# Changing an antibody's side chains against a DUF1801 protein

The target is a DUF1801 domain-containing protein from Bacteroidota: MLRVEERIMVDVLRQIIAGNIPNTFKEKISYNVPLFYGRKGLCIIWPSTVPRGGIKKEVLLGFWYGNKLKDVDHHLTHGTNKQIFYKIFYTPEEIDEKAIVKLLKEAVSLDNAAR

The starting antibody Fv, numbered sequentially along each chain, is: VH: EVQLVESGGGLVQPGGSLRLSCAASGFTSNDYVINWVRQAPGKGLEWVGEIANMDGFITTHYAESVKGRFTISRDDSKNSLYLQMNSLKTEDTAVYYCARLAENYGPDGSSTYSLDPWGQGTTVTVSS VL: DIVMTQTPLSLSVTPGQPASISCKSSQSLLDSNGNTYLNWVLQKPGQSPQRLIYEVSNRASGVPDRFSGSGSGTDFTLKISRVEAEDVGVYYCMQSLDPITFGQGTKLEIK

Every structure and binding effect described here is a computational prediction, not a measurement.

## 1. VL position 37

What happens on changing VL tyrosine 37 to serine, when its ring rests against target Pro51?

Predicted binding is sharply reduced, so the starting design remains the current lead. The mutant has no reliably modelled pose. Serine may be too small to replace the ring, either against the proline or within the antibody itself.

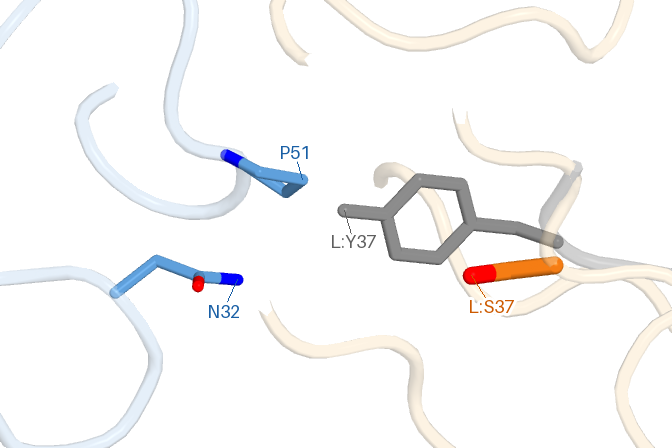
VL tyrosine 37 (gray) to serine (orange), overlaid on the earlier pose, with target Asn32 and Pro51 in blue. Each close-up shows one of several predicted models, with close polar atoms joined by dashes; a bond that most other predictions lack is treated as absent in the text.

## 2. VH positions 33 and 57

VH Val33 touches target Tyr31, while VH Phe57 lies against target Ile44, Trp64 and Ile84. What follows from changing valine 33 to glutamate and phenylalanine 57 to methionine?

The pair greatly reduces predicted binding and is dropped. No dependable pose emerges. A charge beside the target's ring could be costly, as could losing an aromatic group from a hydrophobic patch.

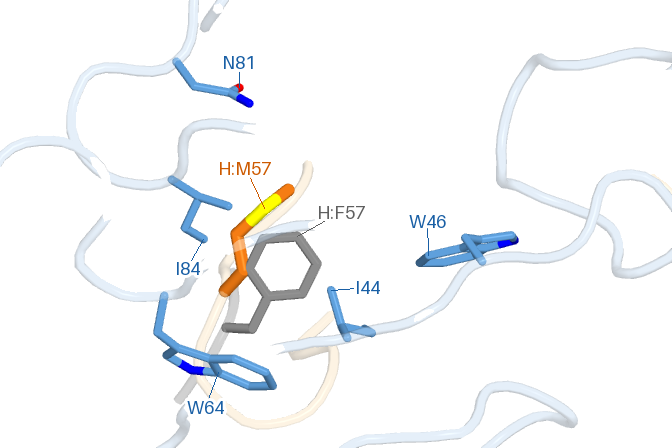
VH phenylalanine 57 to methionine, overlaid on the earlier pose, near target Ile44, Trp46, Trp64 and Ile84.

## 3. VL positions 31 and 96

How does the antibody respond to changing VL aspartate 31 to histidine and VL serine 96 to threonine? The aspartate has no lasting target contact, and the serine only grazes target Arg52.

Predicted binding is improved, and this mutant becomes the current lead. VL His31 hydrogen-bonds to the backbone of target Thr49 and lies against Thr49 and Pro51. VL Thr96 stays peripheral, while VH Thr59 gains contact with target Trp46. The histidine looks the likelier contributor, but neither change is tested alone.

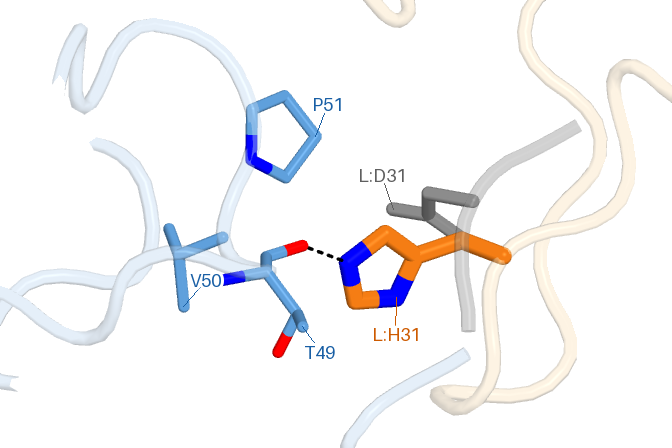
VL aspartate 31 to histidine, with target Thr49, Val50 and Pro51.

## 4. VH position 105

VH Tyr105 just brushes target Ile29. Does changing tyrosine 105 to methionine matter?

Predicted binding is essentially unchanged, and the current lead stays. The methionine finds no steady partner on the target, suggesting that this position contributes little to the interface.

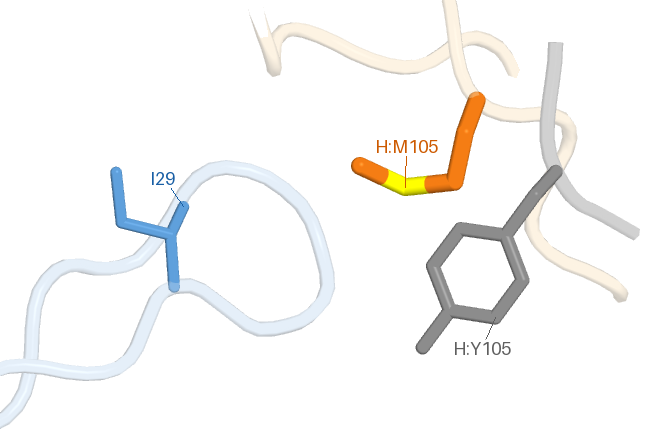
VH tyrosine 105 to methionine, beside target Ile29.

## 5. VH position 113

VH Tyr113 nestles against target Tyr31, Pro51 and Arg52, and hydrogen-bonds to the target's Asn32 and Tyr31 backbone. What does changing tyrosine 113 to phenylalanine do?

It leaves predicted binding about the same and is not kept. Phenylalanine loses both hydrogen bonds but retains the packing, so the ring probably matters more than its hydroxyl. A new hydrogen bond between VL Ser32 and target Arg7 might also compensate.

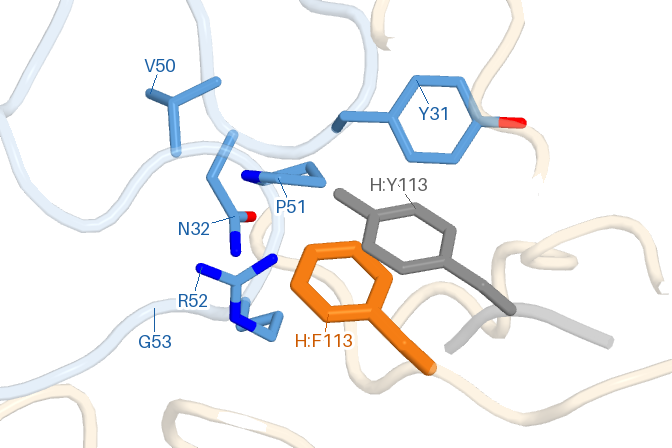
VH tyrosine 113 to phenylalanine, among target Tyr31, Asn32, Pro51 and Arg52.

## 6. VH position 110 and VL position 32

What about VH serine 110 to isoleucine together with VL serine 32 to leucine? The first serine skims target Asn32. The second touches target Met1 and hydrogen-bonds to the backbone of target Leu2.

Predicted binding is reduced, so both serines stay. Without a trustworthy pose the cause is uncertain, though bulky hydrophobic groups may fit poorly beside these polar partners.

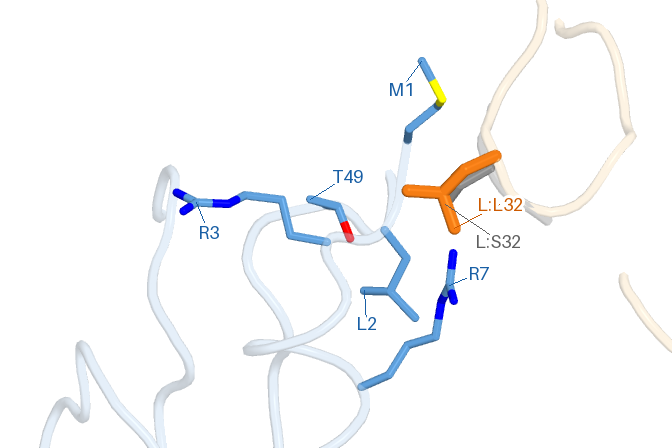
VL serine 32 to leucine, overlaid on the earlier pose, near target Met1, Leu2 and Arg3.

## 7. VH position 32 and VL position 97

VH Tyr32 lightly touches target Tyr31, and VL Leu97 grazes target Pro51 and Arg52. What comes of changing tyrosine 32 to phenylalanine and leucine 97 to phenylalanine?

Predicted binding holds roughly steady, and neither change is retained. Both new rings remain marginal. VH His61 gains contact with target Arg52, while VH Thr59 leaves target Trp46 and VL Tyr37 leaves target Pro51, so gains and losses may cancel.

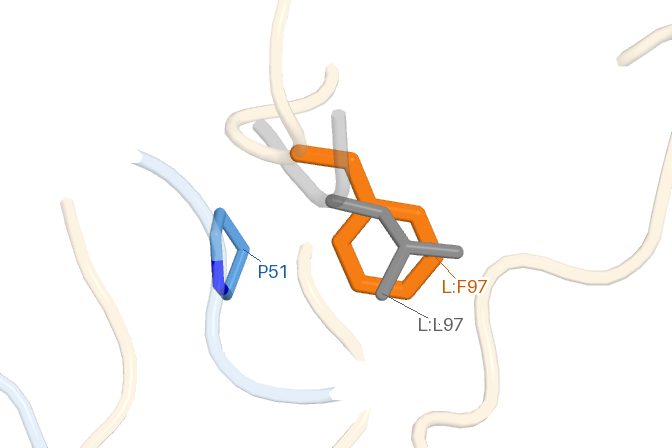
VL leucine 97 to phenylalanine, beside target Pro51.

## 8. VH positions 33 and 103

VH Val33 and Glu103 both press against target Tyr31, and the glutamate hydrogen-bonds to its backbone. How do valine 33 to tryptophan and glutamate 103 to phenylalanine fare?

Together they reduce predicted binding, and the current lead stands. The mutant cannot be placed with confidence. Two large rings may crowd the target tyrosine, and phenylalanine's side chain cannot replace the hydrogen bond.

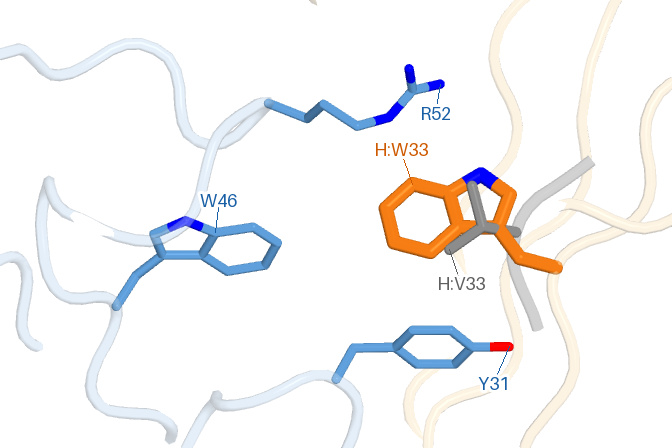
VH valine 33 to tryptophan, with target Tyr31, Trp46 and Arg52.

## 9. VH positions 57 and 103

What if VH phenylalanine 57 to methionine is paired with VH glutamate 103 to phenylalanine? The original ring contacts target Ile44, Trp64 and Ile84, while the glutamate holds target Tyr31.

Predicted binding is strongly reduced, no convincing pose appears, and the mutant is discarded. Disturbing two parts of the interface at once may explain this. Both changes also appear in earlier losing pairs, but their separate costs are unknown.

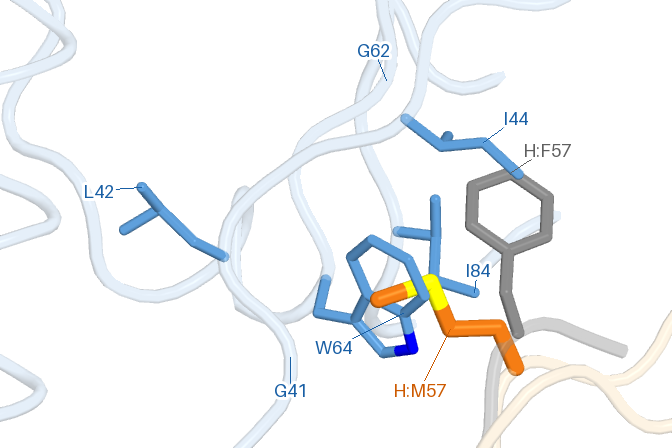
VH phenylalanine 57 to methionine, overlaid on the earlier pose, near target Leu42, Ile44, Trp64 and Ile84.

## 10. VH position 56

VH Gly56 sits just within reach of target Trp64 and Ile84. What is the effect of changing glycine 56 to methionine?

This single change greatly reduces predicted binding, so glycine stays. There is no reliable pose to inspect. The site may lack room for a side chain, or the loop may need backbone angles that only glycine adopts easily.

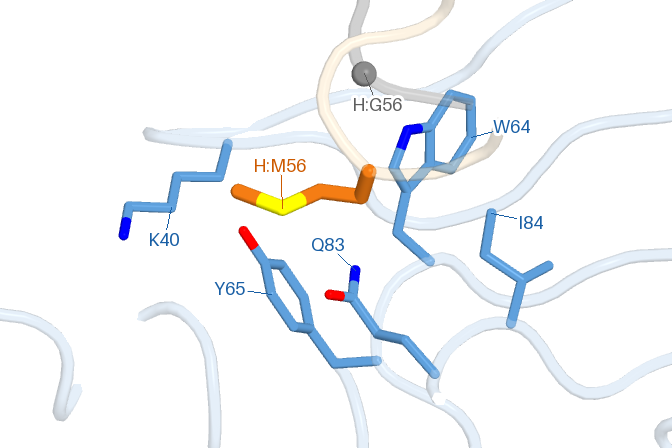
VH glycine 56 to methionine, overlaid on the earlier pose, near target Trp64, Tyr65 and Ile84.

## 11. VH positions 31, 111 and 113, and VL position 98

What results from combining VH aspartate 31 to glycine, serine 111 to valine and tyrosine 113 to proline with VL aspartate 98 to glutamate? VH Asp31 forms a salt bridge with target Lys28 and a hydrogen bond with target Ser30. VH Ser111 and Tyr113 both hydrogen-bond to target Asn32, and the ring also meets target Tyr31, Pro51 and Arg52. VL Asp98 skims target Arg52 and Lys56.

Predicted binding is severely reduced, and nothing carries forward. The pose is uncertain and no change is isolated, although proline is a plausible culprit because it removes the ring and constrains the backbone.

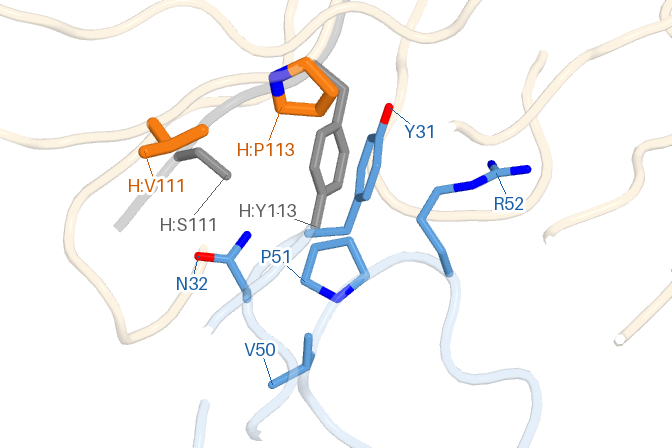
VH tyrosine 113 to proline and serine 111 to valine, overlaid on the earlier pose, near target Tyr31, Asn32, Pro51 and Arg52.

## 12. VH position 31

VH Asp31 pairs with the charge of target Lys28 and hydrogen-bonds to target Ser30. Where does changing aspartate 31 to isoleucine leave the design?

Predicted binding is improved, making this the current lead. Isoleucine gives up both polar bonds and packs against target Ser30 and Tyr31. Elsewhere, VH Ala52 meets target Trp46, VH Met54 meets target Ile44, and VH Asp55 hydrogen-bonds to target Tyr37, although VL Tyr37 leaves target Pro51. Pairing charges means stripping water from them, so the salt bridge may be worth less than the new packing.

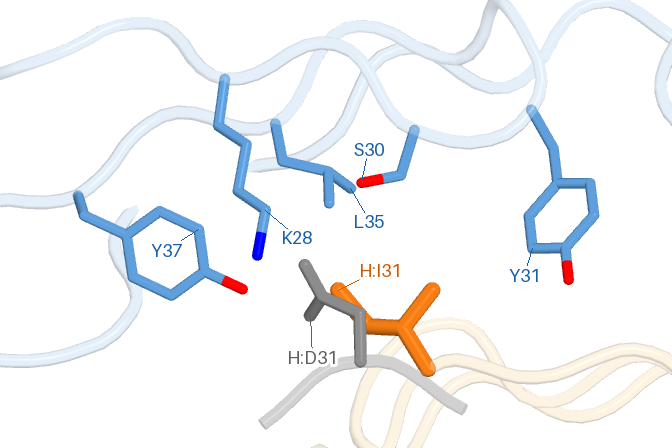
VH aspartate 31 to isoleucine, with target Lys28, Ser30 and Tyr31.

## 13. VH positions 54 and 105

VH Met54 reaches target Tyr31, Val33, Ile44, Trp46 and Pro51, whereas VH Tyr105 only brushes target Ile29 and Ser30. How do methionine 54 to valine and tyrosine 105 to leucine compare?

With this pair, predicted binding is reduced, and the current lead is kept. Valine touches a smaller patch, target Leu35, Ile44 and Trp46, and leucine makes no lasting contact. Since position 105 tolerates methionine in mutant 4, the shorter reach at 54 is the likelier cause.

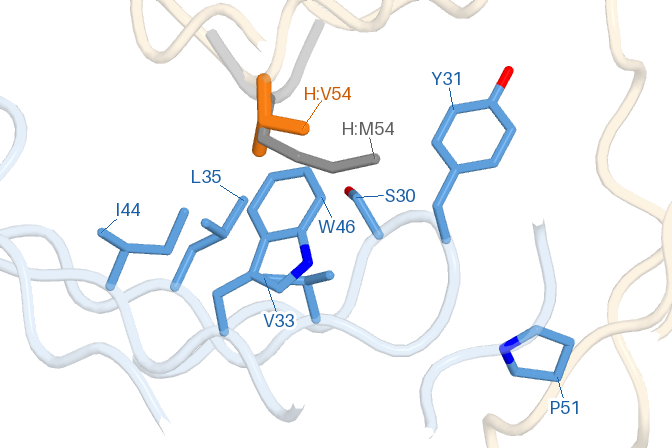
VH methionine 54 to valine, among target Tyr31, Val33, Leu35, Ile44 and Trp46.

## 14. VH positions 52 and 106, and VL positions 38 and 99

What happens with VH alanine 52 to methionine and glycine 106 to lysine, plus VL leucine 38 to phenylalanine and proline 99 to aspartate? The alanine touches target Trp46 and the proline grazes target Arg52. The other two have no steady target contact.

The combination improves predicted binding, and all four changes are kept. VH Met52 still meets target Trp46, VL Asp99 lightly touches target Arg52 and Lys56, and VH Lys106 and VL Phe38 remain off the interface. VH Asn35 gains a hydrogen bond to target Arg52, while VH Met54 trades target Tyr31 and Ile44 for Ser30 and Leu35. Fuller packing and complementary charge may both help, but the contacts single out no one change.

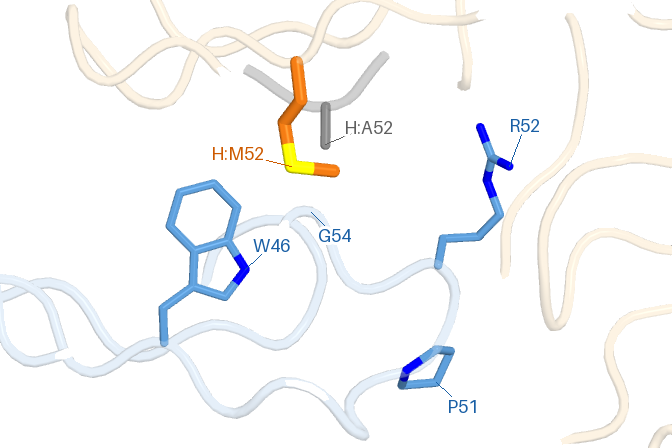
VH alanine 52 to methionine, with target Trp46, Pro51 and Arg52.

## What this target wants

Mutant 14 is the best design overall, carrying the changes from mutants 3 and 12 as well. Its predicted binding is greatly improved over the start, with moderate confidence in the modelled interface.

Its sequence is: VH: EVQLVESGGGLVQPGGSLRLSCAASGFTSNIYVINWVRQAPGKGLEWVGEIMNMDGFITTHYAESVKGRFTISRDDSKNSLYLQMNSLKTEDTAVYYCARLAENYKPDGSSTYSLDPWGQGTTVTVSS VL: DIVMTQTPLSLSVTPGQPASISCKSSQSLLHSNGNTYFNWVLQKPGQSPQRLIYEVSNRASGVPDRFSGSGSGTDFTLKISRVEAEDVGVYYCMQTLDDITFGQGTKLEIK

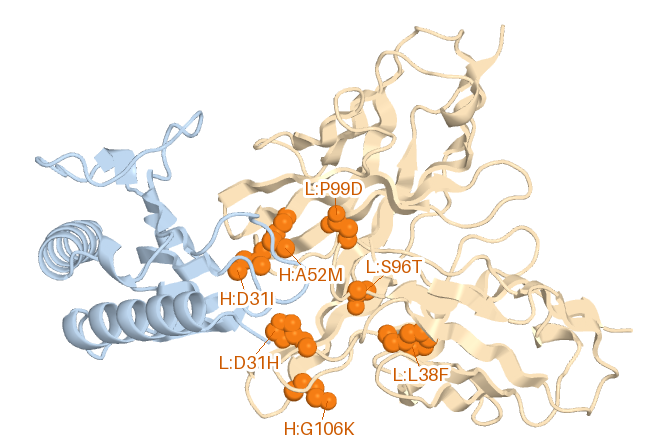
The final complex, with the target pale blue, the antibody pale orange and the side chains that differ from the start as orange spheres.

The predictions favor hydrophobic coverage of the target's strands around Leu35, Ile44 and Trp46, supplied by long methionines at VH 52 and 54 and aromatic VH Phe57. Around target Tyr31, they favor aliphatic VH Ile31, Val33 and Leu101, with a ring at VH 113. VL His31 and Tyr37 offer further rings to target Pro51.

Polar partners complete the modelled interface. VH Glu103 bonds to the backbone of target Tyr31, VH Ser111 to target Asn32, and VH Asn35 and Glu50 to target Arg52.

The clearest changes to avoid are bulk at VH Gly56 and shrinking VL Tyr37 to serine. Combined changes also argue, less directly, against charge or bulk at VH 33, a shorter side chain at VH 54, phenylalanine at VH 103, losing the rings at VH 57 or 113, and hydrophobic replacements for VH Ser110 and VL Ser32.